The target is a GxxExxY protein from unclassified candidate division Zixibacteria.

Target sequence: MTIKELQDQIVEAALEVHKNMGLGFPESAYTQALAYELDLRKIEYERKKNIKLSYKGSVAGEYTLEFVVKNSIIVMLKSGESINDTDESKMRGFLKATKLNLGMIMDFGKEVLEIKNVTR

Starting nanobody, numbered sequentially along the chain: EVQLLESGGGEVQPGGSLRLSCAASGFTDSFGIGSWYRQAPGKQREWVSEISRSGSTNYAESVKGRFTISRDNAKNTLYLQMSSLRAEDTAVYYCAKYAFDESNKLQLHWGQGTLVTVKP

The two are predicted to dock like this:
């Protein structure tokens, strides 16, 4: 499976969640629904993956990634605010720390599902 | 310069059939995930059908068994075969396609629509 094919599968899962749940729920509800949808589609993922940012052998920070899909794509969810430059910069940092090449930021809080791809 | 162009609408008697087409141009990908929506006068636009990248189809309950979505990736064209048409199917039908734009944002792109009128 290519990265493009996996990206498309993740988009389809997120679209299904957004269509069925609608608006007005907290981010955690969309997170649980997306996890369930990925399970139904038999798409492997890791949740709440801890990562460390290193600087010259020292730990500069620790972060928890909500989704890492098939050890290939980082997924971050939002509920109700536009995807902004801060979100993208944070995702680039995560991609650098994990050596992954693609992240997807998703906002479920609007009538049309918003997704932004971020590359390292 | 991306464009979706619907065709095939018209007037038809109850029980009749029509085939809608939607030609995509200017996109960097194949049709991929494609959808049909419709909007009756004075009503909100509603989802009708979609086809996934893998070819899996899904339908609104009101059209199940009567409508068939399909895609020709070589022609970059989405189709909706409508049969057993009823007065309630009268609407402007819109083709929609998800695609990532130059800013790596997922966008839902719309055609201009084609009118279907079911008359007694």
């Amino acid at each position: 499976m290519t990265i493009k094919e996996l990206q498309d599968q993740i988009v389809e899962a997120a679209l299904e969640v957004h269509k069925n749940m609608g608006l007005g729920f907290p981010e955690s509800a969309y997170t649980q629904a997306l996890a369930y949808e990925l399970d139904l589609r038999k798409i492997e993922y890791e949740r709440k993956k801890n990562i460390k940012l290193s600087y010259k052998g020292s730990v500069a920070g620790e972060y928890t990634l909500e989704f890492v899909v098939k050890n290939s794509i980082i997924v971050m969810l939002k509920s109700g605010e536009s995807i902004n430059d801060t979100d993208e910069s944070k995702m680039r940092g995560f991609l650098k720390a994990t050596k992954l090449n693609l992240g997807m930021i998703m906002d479920f809080g609007k009538e049309v599902l918003e997704i932004k791809n971020v590359t390292r | 310069e991306v464009q979706l162009l619907e065709s095939g609408g018209g007037e038809v008697q109850p029980g009749g059939s029509l085939r809608l087409s939607c030609a995509a141009s200017g996109f960097t990908d194949s049709f991929g995930i494609g959808s049909w929506y419709r909007q009756a006068p004075g009503k909100q636009r509603e989802w009708v059908s979609e086809i996934s990248r893998s070819g899996s189809t899904n339908y609104a309950e009101s059209v199940k068994g009567r409508f068939t979505i399909s895609r020709d990736n070589a022609k970059n064209t989405l189709y909706l075969q409508m049969s057993s048409l009823r007065a309630e199917d009268t609407a402007v039908y819109y083709c929609a396609k998800y695609a990532f734009d130059e800013s790596n944002k997922l966008q839902l792109h719309w055609g201009q629509g084609t009118l279907v009128t079911v008359k007694p």

All structures and outcomes here are computed predictions, untested by experiment.

The first mutant makes two substitutions in the nanobody's CDR3, Y98F and K105D. Tyr98 rests against the target's Leu15, and Lys105 against its Lys116. For this pair, predicted binding is much lower. The model finds no reliable pose, so contacts cannot tell us whether the lost hydroxyl or the reversed charge matters. The starting design remains the template, the best design so far, from which each mutant is made.

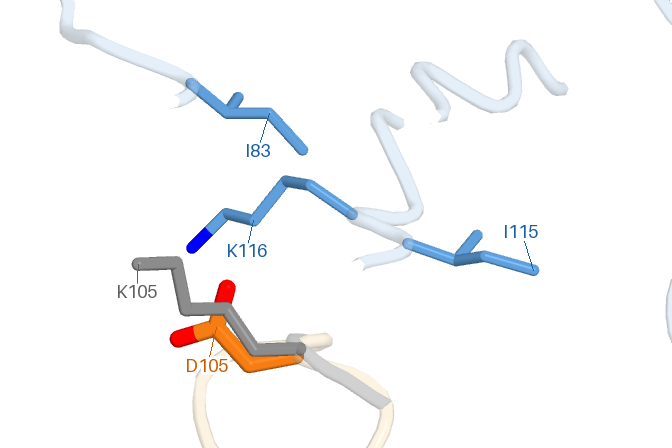
K105D near target Ile115 and Lys116, with the old side chain gray, the new one orange and target residues blue. The close-ups each come from a single predicted structure, whose polar contacts are dashed; only those that persist from model to model count as bonds in the text.

E50W replaces a CDR2 glutamate that only grazes the target's Lys19. The prediction classes this mutant as roughly affinity-neutral. The tryptophan merely brushes target Glu12 and Glu16, so its ring probably buries too little surface to help. We keep the template.

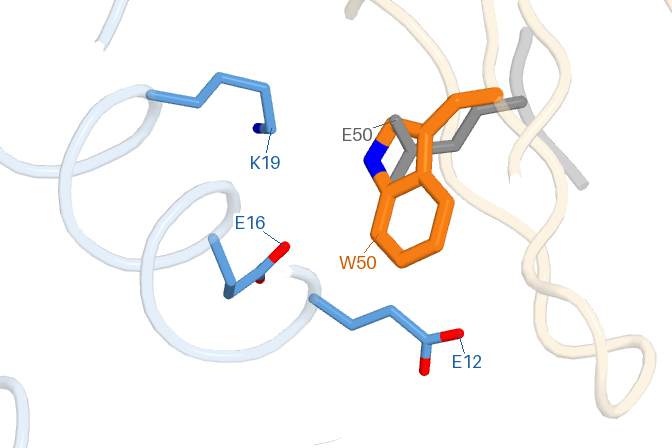
E50W beside target Glu12, Glu16 and Lys19.

Now take I33T, S52T and K105T. Ile33 in CDR1 lies against the target's Glu12, Ser52 in CDR2 just reaches it, and Lys105 meets target Lys116. This variant's modelled grip is looser than before. No dependable pose emerges to explain why, and the template stays.

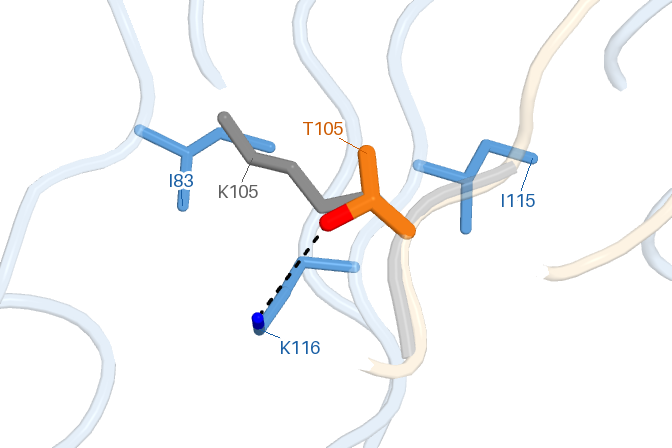
K105T near target Ile83, Ile115 and Lys116.

The next mutant combines R53Q, S103P and L108H. Arg53 in CDR2 forms salt bridges with target Glu5 and Asp8. In CDR3, Ser103 has a backbone hydrogen bond with target Lys116, while Leu108 makes no lasting contact. Together, the substitutions make for a much worse predicted binder, which the model cannot place with confidence. Glutamine removes a positive charge and proline restricts the backbone; either could be responsible.

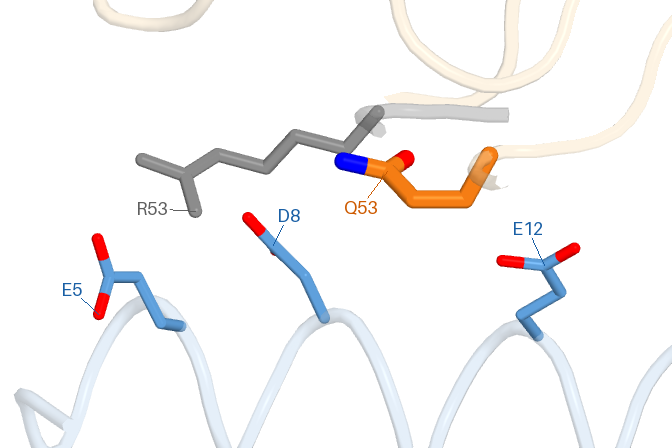
R53Q with target Glu5, Asp8 and Glu12.

G32Y puts a ring on a CDR1 glycine that has no stable contact with the target. From what the model says, it likely enhances binding. Tyr32 hydrogen-bonds to target Asp8 and lies against Asp8 and Val11. The pose shifts: binder Ile33 and Arg53 lose some packing, while Tyr98 reaches target Val112 and the Leu113 backbone. The new tyrosine plausibly fills unused space along the target's helix. This mutant becomes the template.

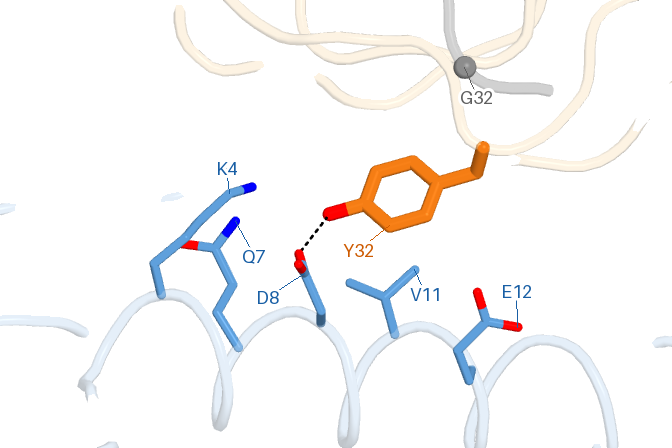
G32Y near target Asp8 and Val11, with the old binder laid onto the new pose.

Consider S30T, N104G and K105T. Ser30 in CDR1 has no regular partner, Asn104 packs and pairs backbones with target Asn117, and Lys105 now only skims target Ile115 and Lys116. For this trio, computed binding is much higher. Gly104 keeps the backbone bond, and neither threonine adds contacts. Elsewhere, binder Glu50 gains a salt bridge to target Lys19, and Arg53 escapes the like charge of target Lys4. Better overall seating may explain the gain, but no single substitution can be credited. All three enter the template.

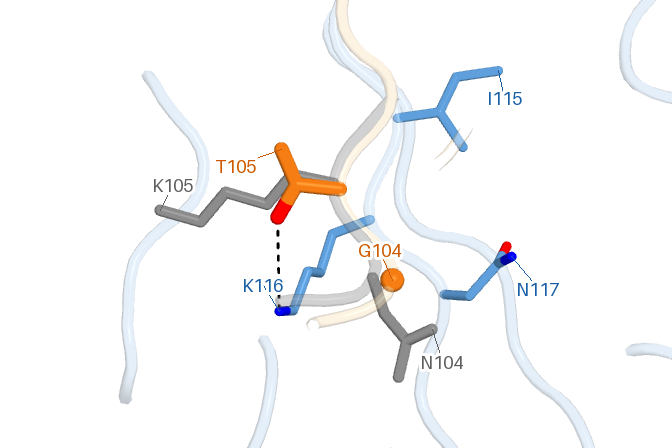
N104G and K105T alongside target Ile115, Lys116 and Asn117.

R53L removes an arginine that now packs against the target's Glu12 and forms a salt bridge with it. The predicted classification is affinity-reducing. Leucine touches target Asp8 and Glu12 and keeps a backbone hydrogen bond, but cannot pair with their charges, which is the likely cost.

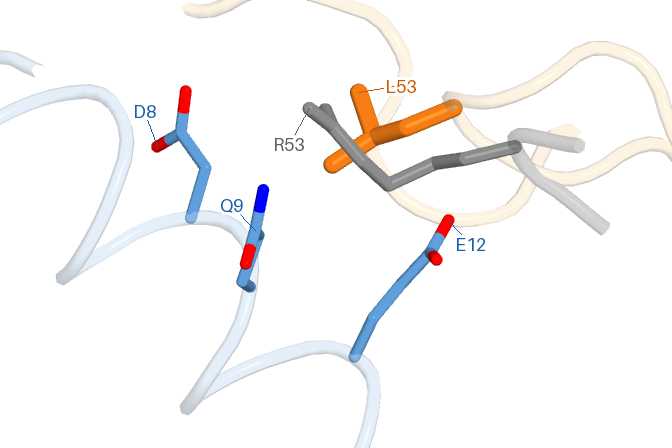
R53L facing target Asp8, Gln9 and Glu12.

Y32H and G104Y come as a pair. Tyr32 covers target Asp8, Val11 and Leu15, and Gly104 bonds to the backbone of target Asn117. The variant's expected grip is far looser than before, and its pose is uncertain. Histidine may cover the helix poorly, or the new tyrosine may crowd CDR3.

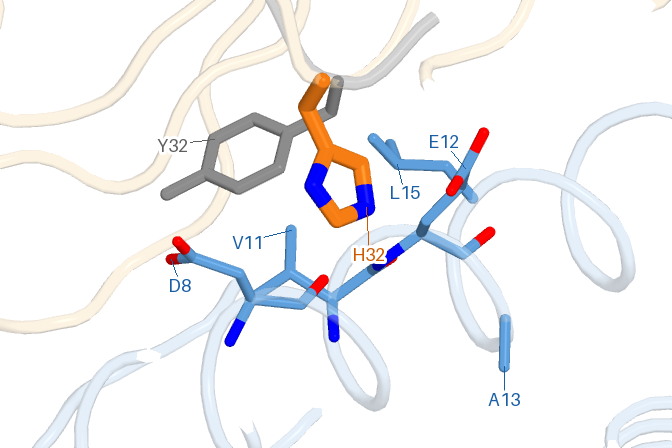
Y32H near target Asp8, Val11 and Leu15, with the variant laid onto the earlier design's pose.

S52I enlarges a CDR2 serine in faint contact with target Glu12. In the model, this makes for a worse binder. Isoleucine finds no steady partner, and the binder loses both the Glu50 bridge to target Lys19 and the Arg53 backbone bond with target Glu12. The branched side chain may unsettle the loop.

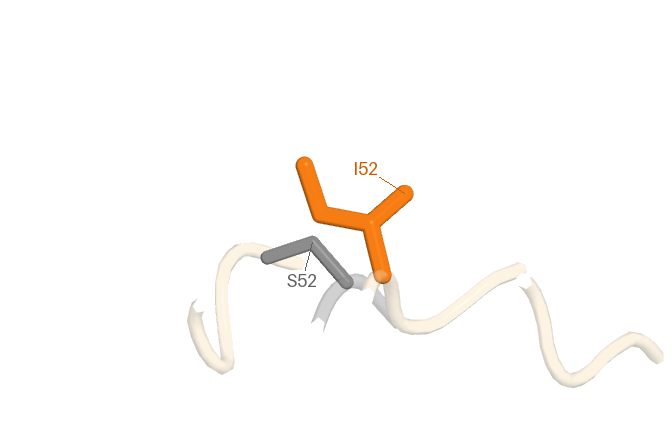
S52I, with the old binder laid onto the new pose.

Next come N58E, Y98F and F100M. Asn58 in CDR2 grazes target Lys19. In CDR3, Tyr98 sits on target Leu15 and Val112, and Phe100 on target Val11, Ile115 and Asn117. The model says this combination likely diminishes binding greatly. Altering both aromatic residues may disturb the hydrophobic center of the interface, though there is no trustworthy pose to show it.

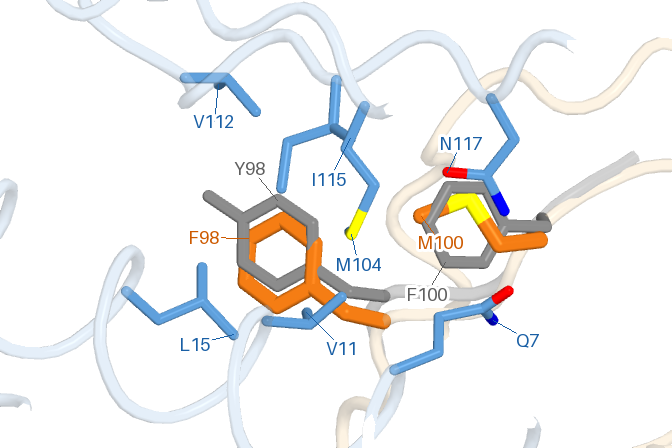
F100M and Y98F among target Val11, Leu15, Val112 and Ile115.

S52T and R53L change two neighbors facing target Glu12, the serine touching it lightly and the arginine pairing with its charge. For these substitutions, predicted binding is much lower. Thr52 packs against target Glu12, and Leu53 against Asp8, Gln9 and Glu12. Extra packing apparently cannot replace the salt bridge, and since R53L alone costs less, the threonine probably adds to the harm.

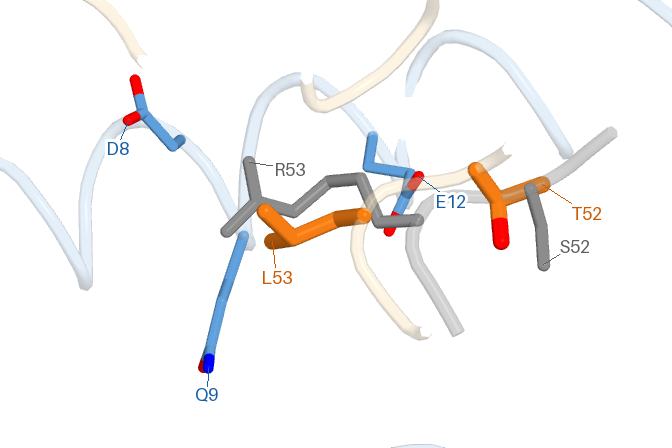
R53L and S52T by target Asp8, Gln9 and Glu12.

In the mutant with I33L and T57I, the original Ile33 leans on target Glu12, while Thr57 in CDR2 has no consistent contact. The prediction classes it as strongly affinity-reducing. Neither new residue engages the target, and binder Arg53 loses its backbone bond with target Glu12. Side-chain shape at position 33 may matter, but this pair does not isolate it.

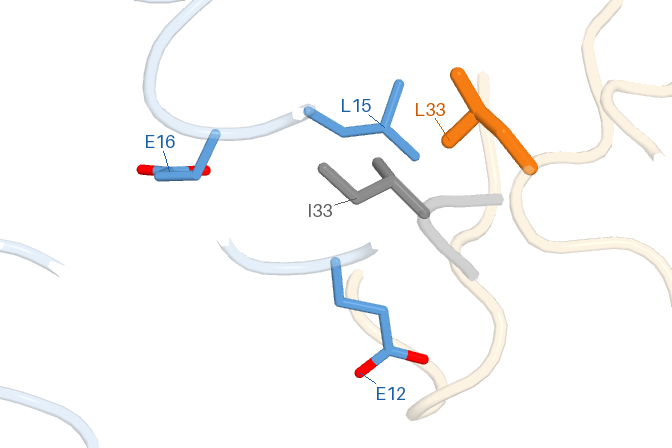
I33L near target Glu12, Leu15 and Glu16.

Now T57I is joined by E102R and L106F in CDR3. Of the old residues, only Leu106 holds the target, packing against its Ile115 and pairing backbones with it. This variant's computed grip is much looser than before. Phe106 keeps those contacts and adds target Val11, Leu15 and Leu113, yet CDR2 loses its bridge to target Lys19 and its backbone bond with Glu12. The larger ring may gain local contact at the expense of fit elsewhere.

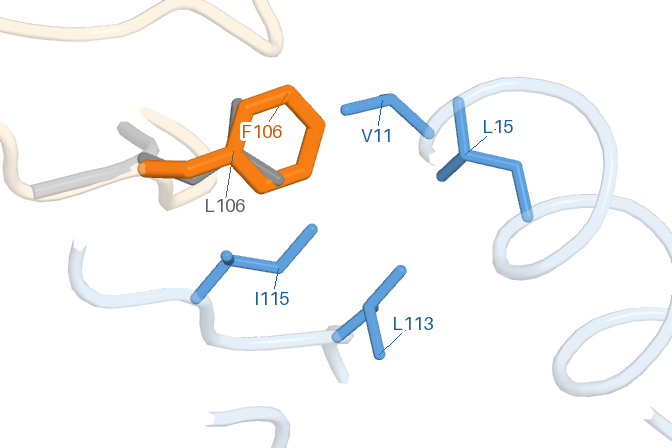
L106F among target Val11, Leu15, Leu113 and Ile115.

Turn to D29G, E102A and G104D. Asp29 in CDR1 just reaches target Lys4, Glu102 has no settled partner, and Gly104 pairs with the backbone of target Asn117. These make for an essentially unchanged binder in the prediction. Asp104 keeps the backbone bond and adds packing and another hydrogen bond to that asparagine, but binder Ser103 loses a hydrogen bond to target Lys116. Gains and losses may cancel, and the template stands.

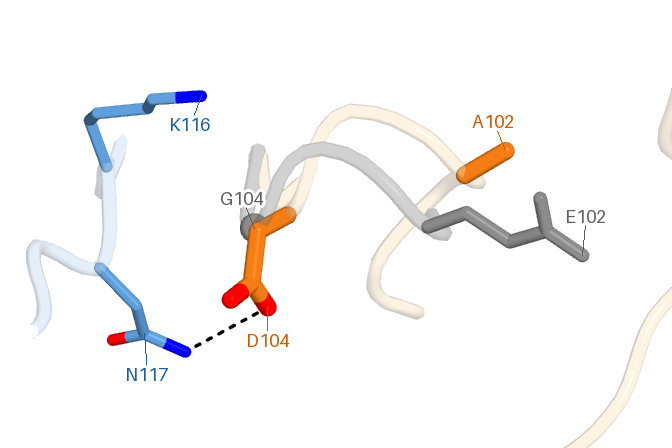
G104D and E102A near target Lys116 and Asn117.

R53L, T57I and G104D bring familiar substitutions together. Arg53 bridges to target Glu12, Thr57 is unengaged, and Gly104 bonds to target Asn117. According to the model, the combination likely diminishes binding. Asp104 preserves the backbone pairing, and Leu53 rests on target Asp8 and Glu12. The outcome resembles that of R53L alone, which points again to the missing charge.

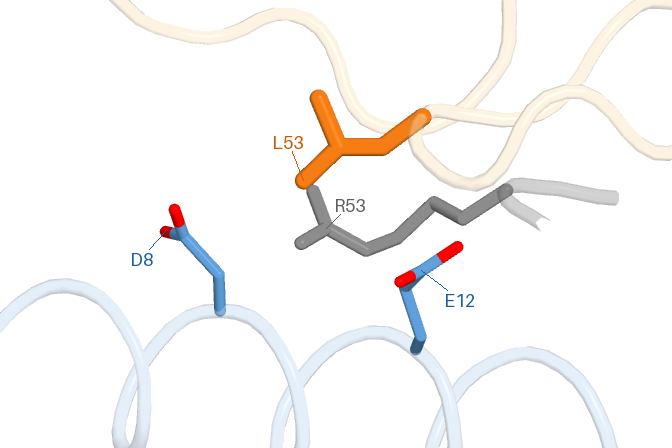
R53L against target Asp8 and Glu12.

L106I moves a branch in the side chain that lies on target Ile115. For L106I, modelled binding is lower. Isoleucine keeps the backbone bond and also touches target Val11, but CDR2 again loses the bridge to target Lys19 and the backbone bond with Glu12. Even a small change of shape here seems to alter how the binder sits.

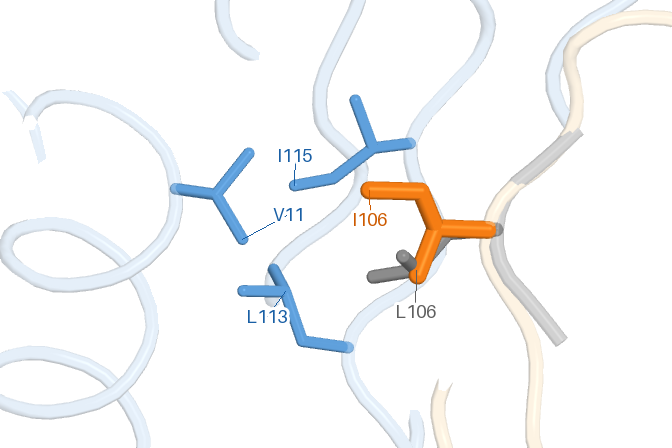
L106I with target Val11, Leu113 and Ile115.

R53H and L106F alter both the arginine paired with target Glu12 and the leucine on target Ile115. The computed classification is affinity-reducing. His53 scarcely reaches target Asp8 and Glu12, while Phe106 spreads over target Val11, Leu15 and Ile115. The pose shifts, and binder Tyr32 loses its packing on target Asp8 and Val11. That loss and histidine's mostly neutral ring could both contribute.

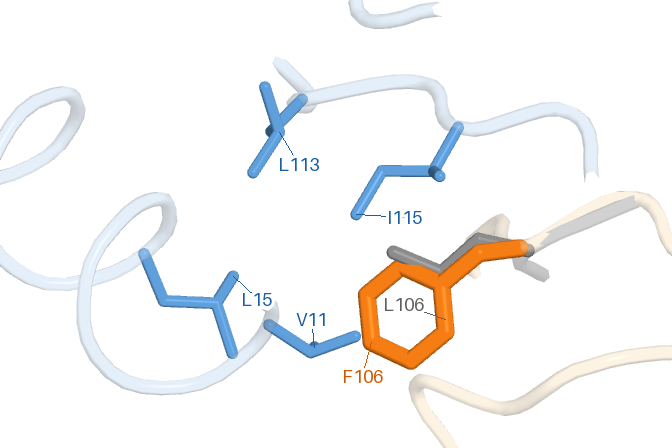
L106F beside target Val11, Leu15 and Ile115.

Y32R replaces the tyrosine that hydrogen-bonds to target Asp8 and covers Val11 and Leu15. The variant's predicted grip is far looser than before. Arginine forms a salt bridge with target Asp8 and still meets Val11, but no longer packs on Leu15. This position appears to need tyrosine's broad ring more than a complementary charge.

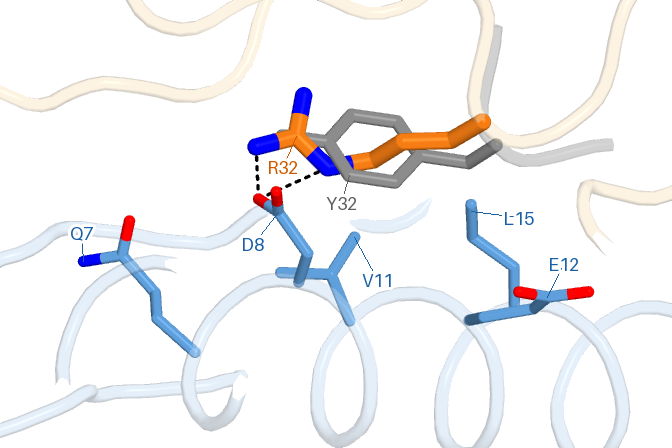
Y32R near target Asp8, Val11 and Leu15.

G34S and N58D change a CDR1 glycine with no persistent contact and the CDR2 asparagine that brushes target Lys19. Against the target, they make for a better predicted binder. Asp58 forms a salt bridge with that lysine, Ser34 gains no partner, and binder Thr30 and Tyr32 pick up hydrogen bonds to target Lys4. The new charge pair is the simplest explanation, although Ser34 could help indirectly. Both substitutions are kept.

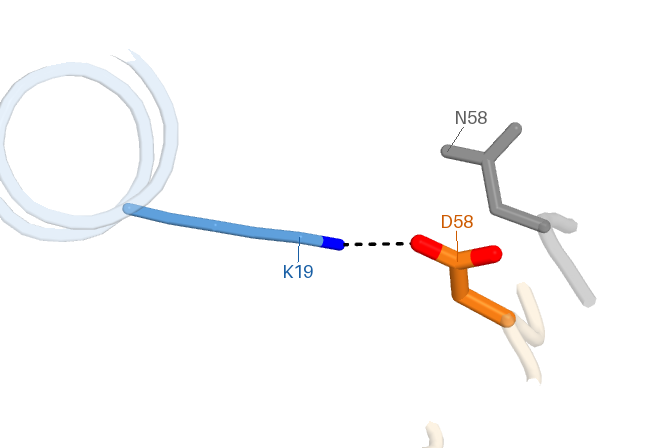
N58D next to target Lys19.

This mutant is the best design overall. It carries S30T, G32Y, G34S, N58D, N104G and K105T, has a confidently modelled interface, and is predicted to bind far better than the starting nanobody.

Final sequence: EVQLLESGGGEVQPGGSLRLSCAASGFTDTFYISSWYRQAPGKQREWVSEISRSGSTDYAESVKGRFTISRDNAKNTLYLQMSSLRAEDTAVYYCAKYAFDESGTLQLHWGQGTLVTVKP

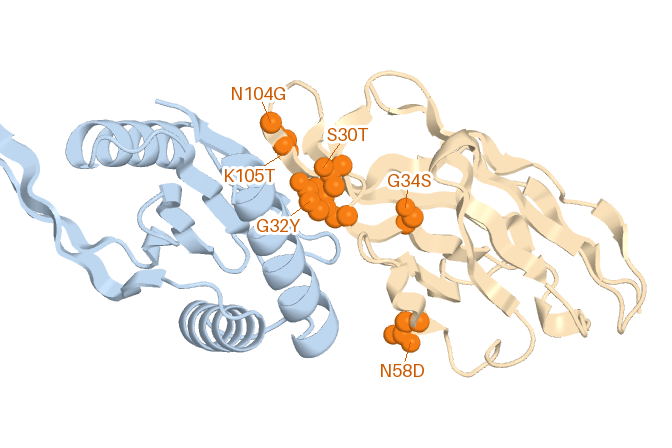
The final complex, with the target pale blue, the binder pale orange and side chains that differ from the start as orange spheres.

What does this target want from a binder? The predictions favor hydrophobic cover for its helical Val11 and Leu15 and the nearby Val112 and Ile115, supplied mainly by binder Tyr32, Ile33, Tyr98, Phe100 and Leu106. The evidence is clearest for tyrosine at 32, which combines packing with hydrogen bonds, and for leucine at 106. Binder positions 104 and 106 also pair backbones with the target's strand at Asn117 and Ile115. Glycine serves at 104, and aspartate seems tolerated.

Around this center, the predictions favor complementary charges: binder Arg53 against target Asp8 and Glu12, and binder Glu50 and Asp58 against target Lys19, though Glu50 is replaceable in the starting design. They disfavor an uncharged residue at 53, arginine at 32, branched side chains at 52, and isoleucine at 106, where phenylalanine also fares poorly in both combinations tried. Above all, they argue against adding a local contact that costs the binder its fit elsewhere.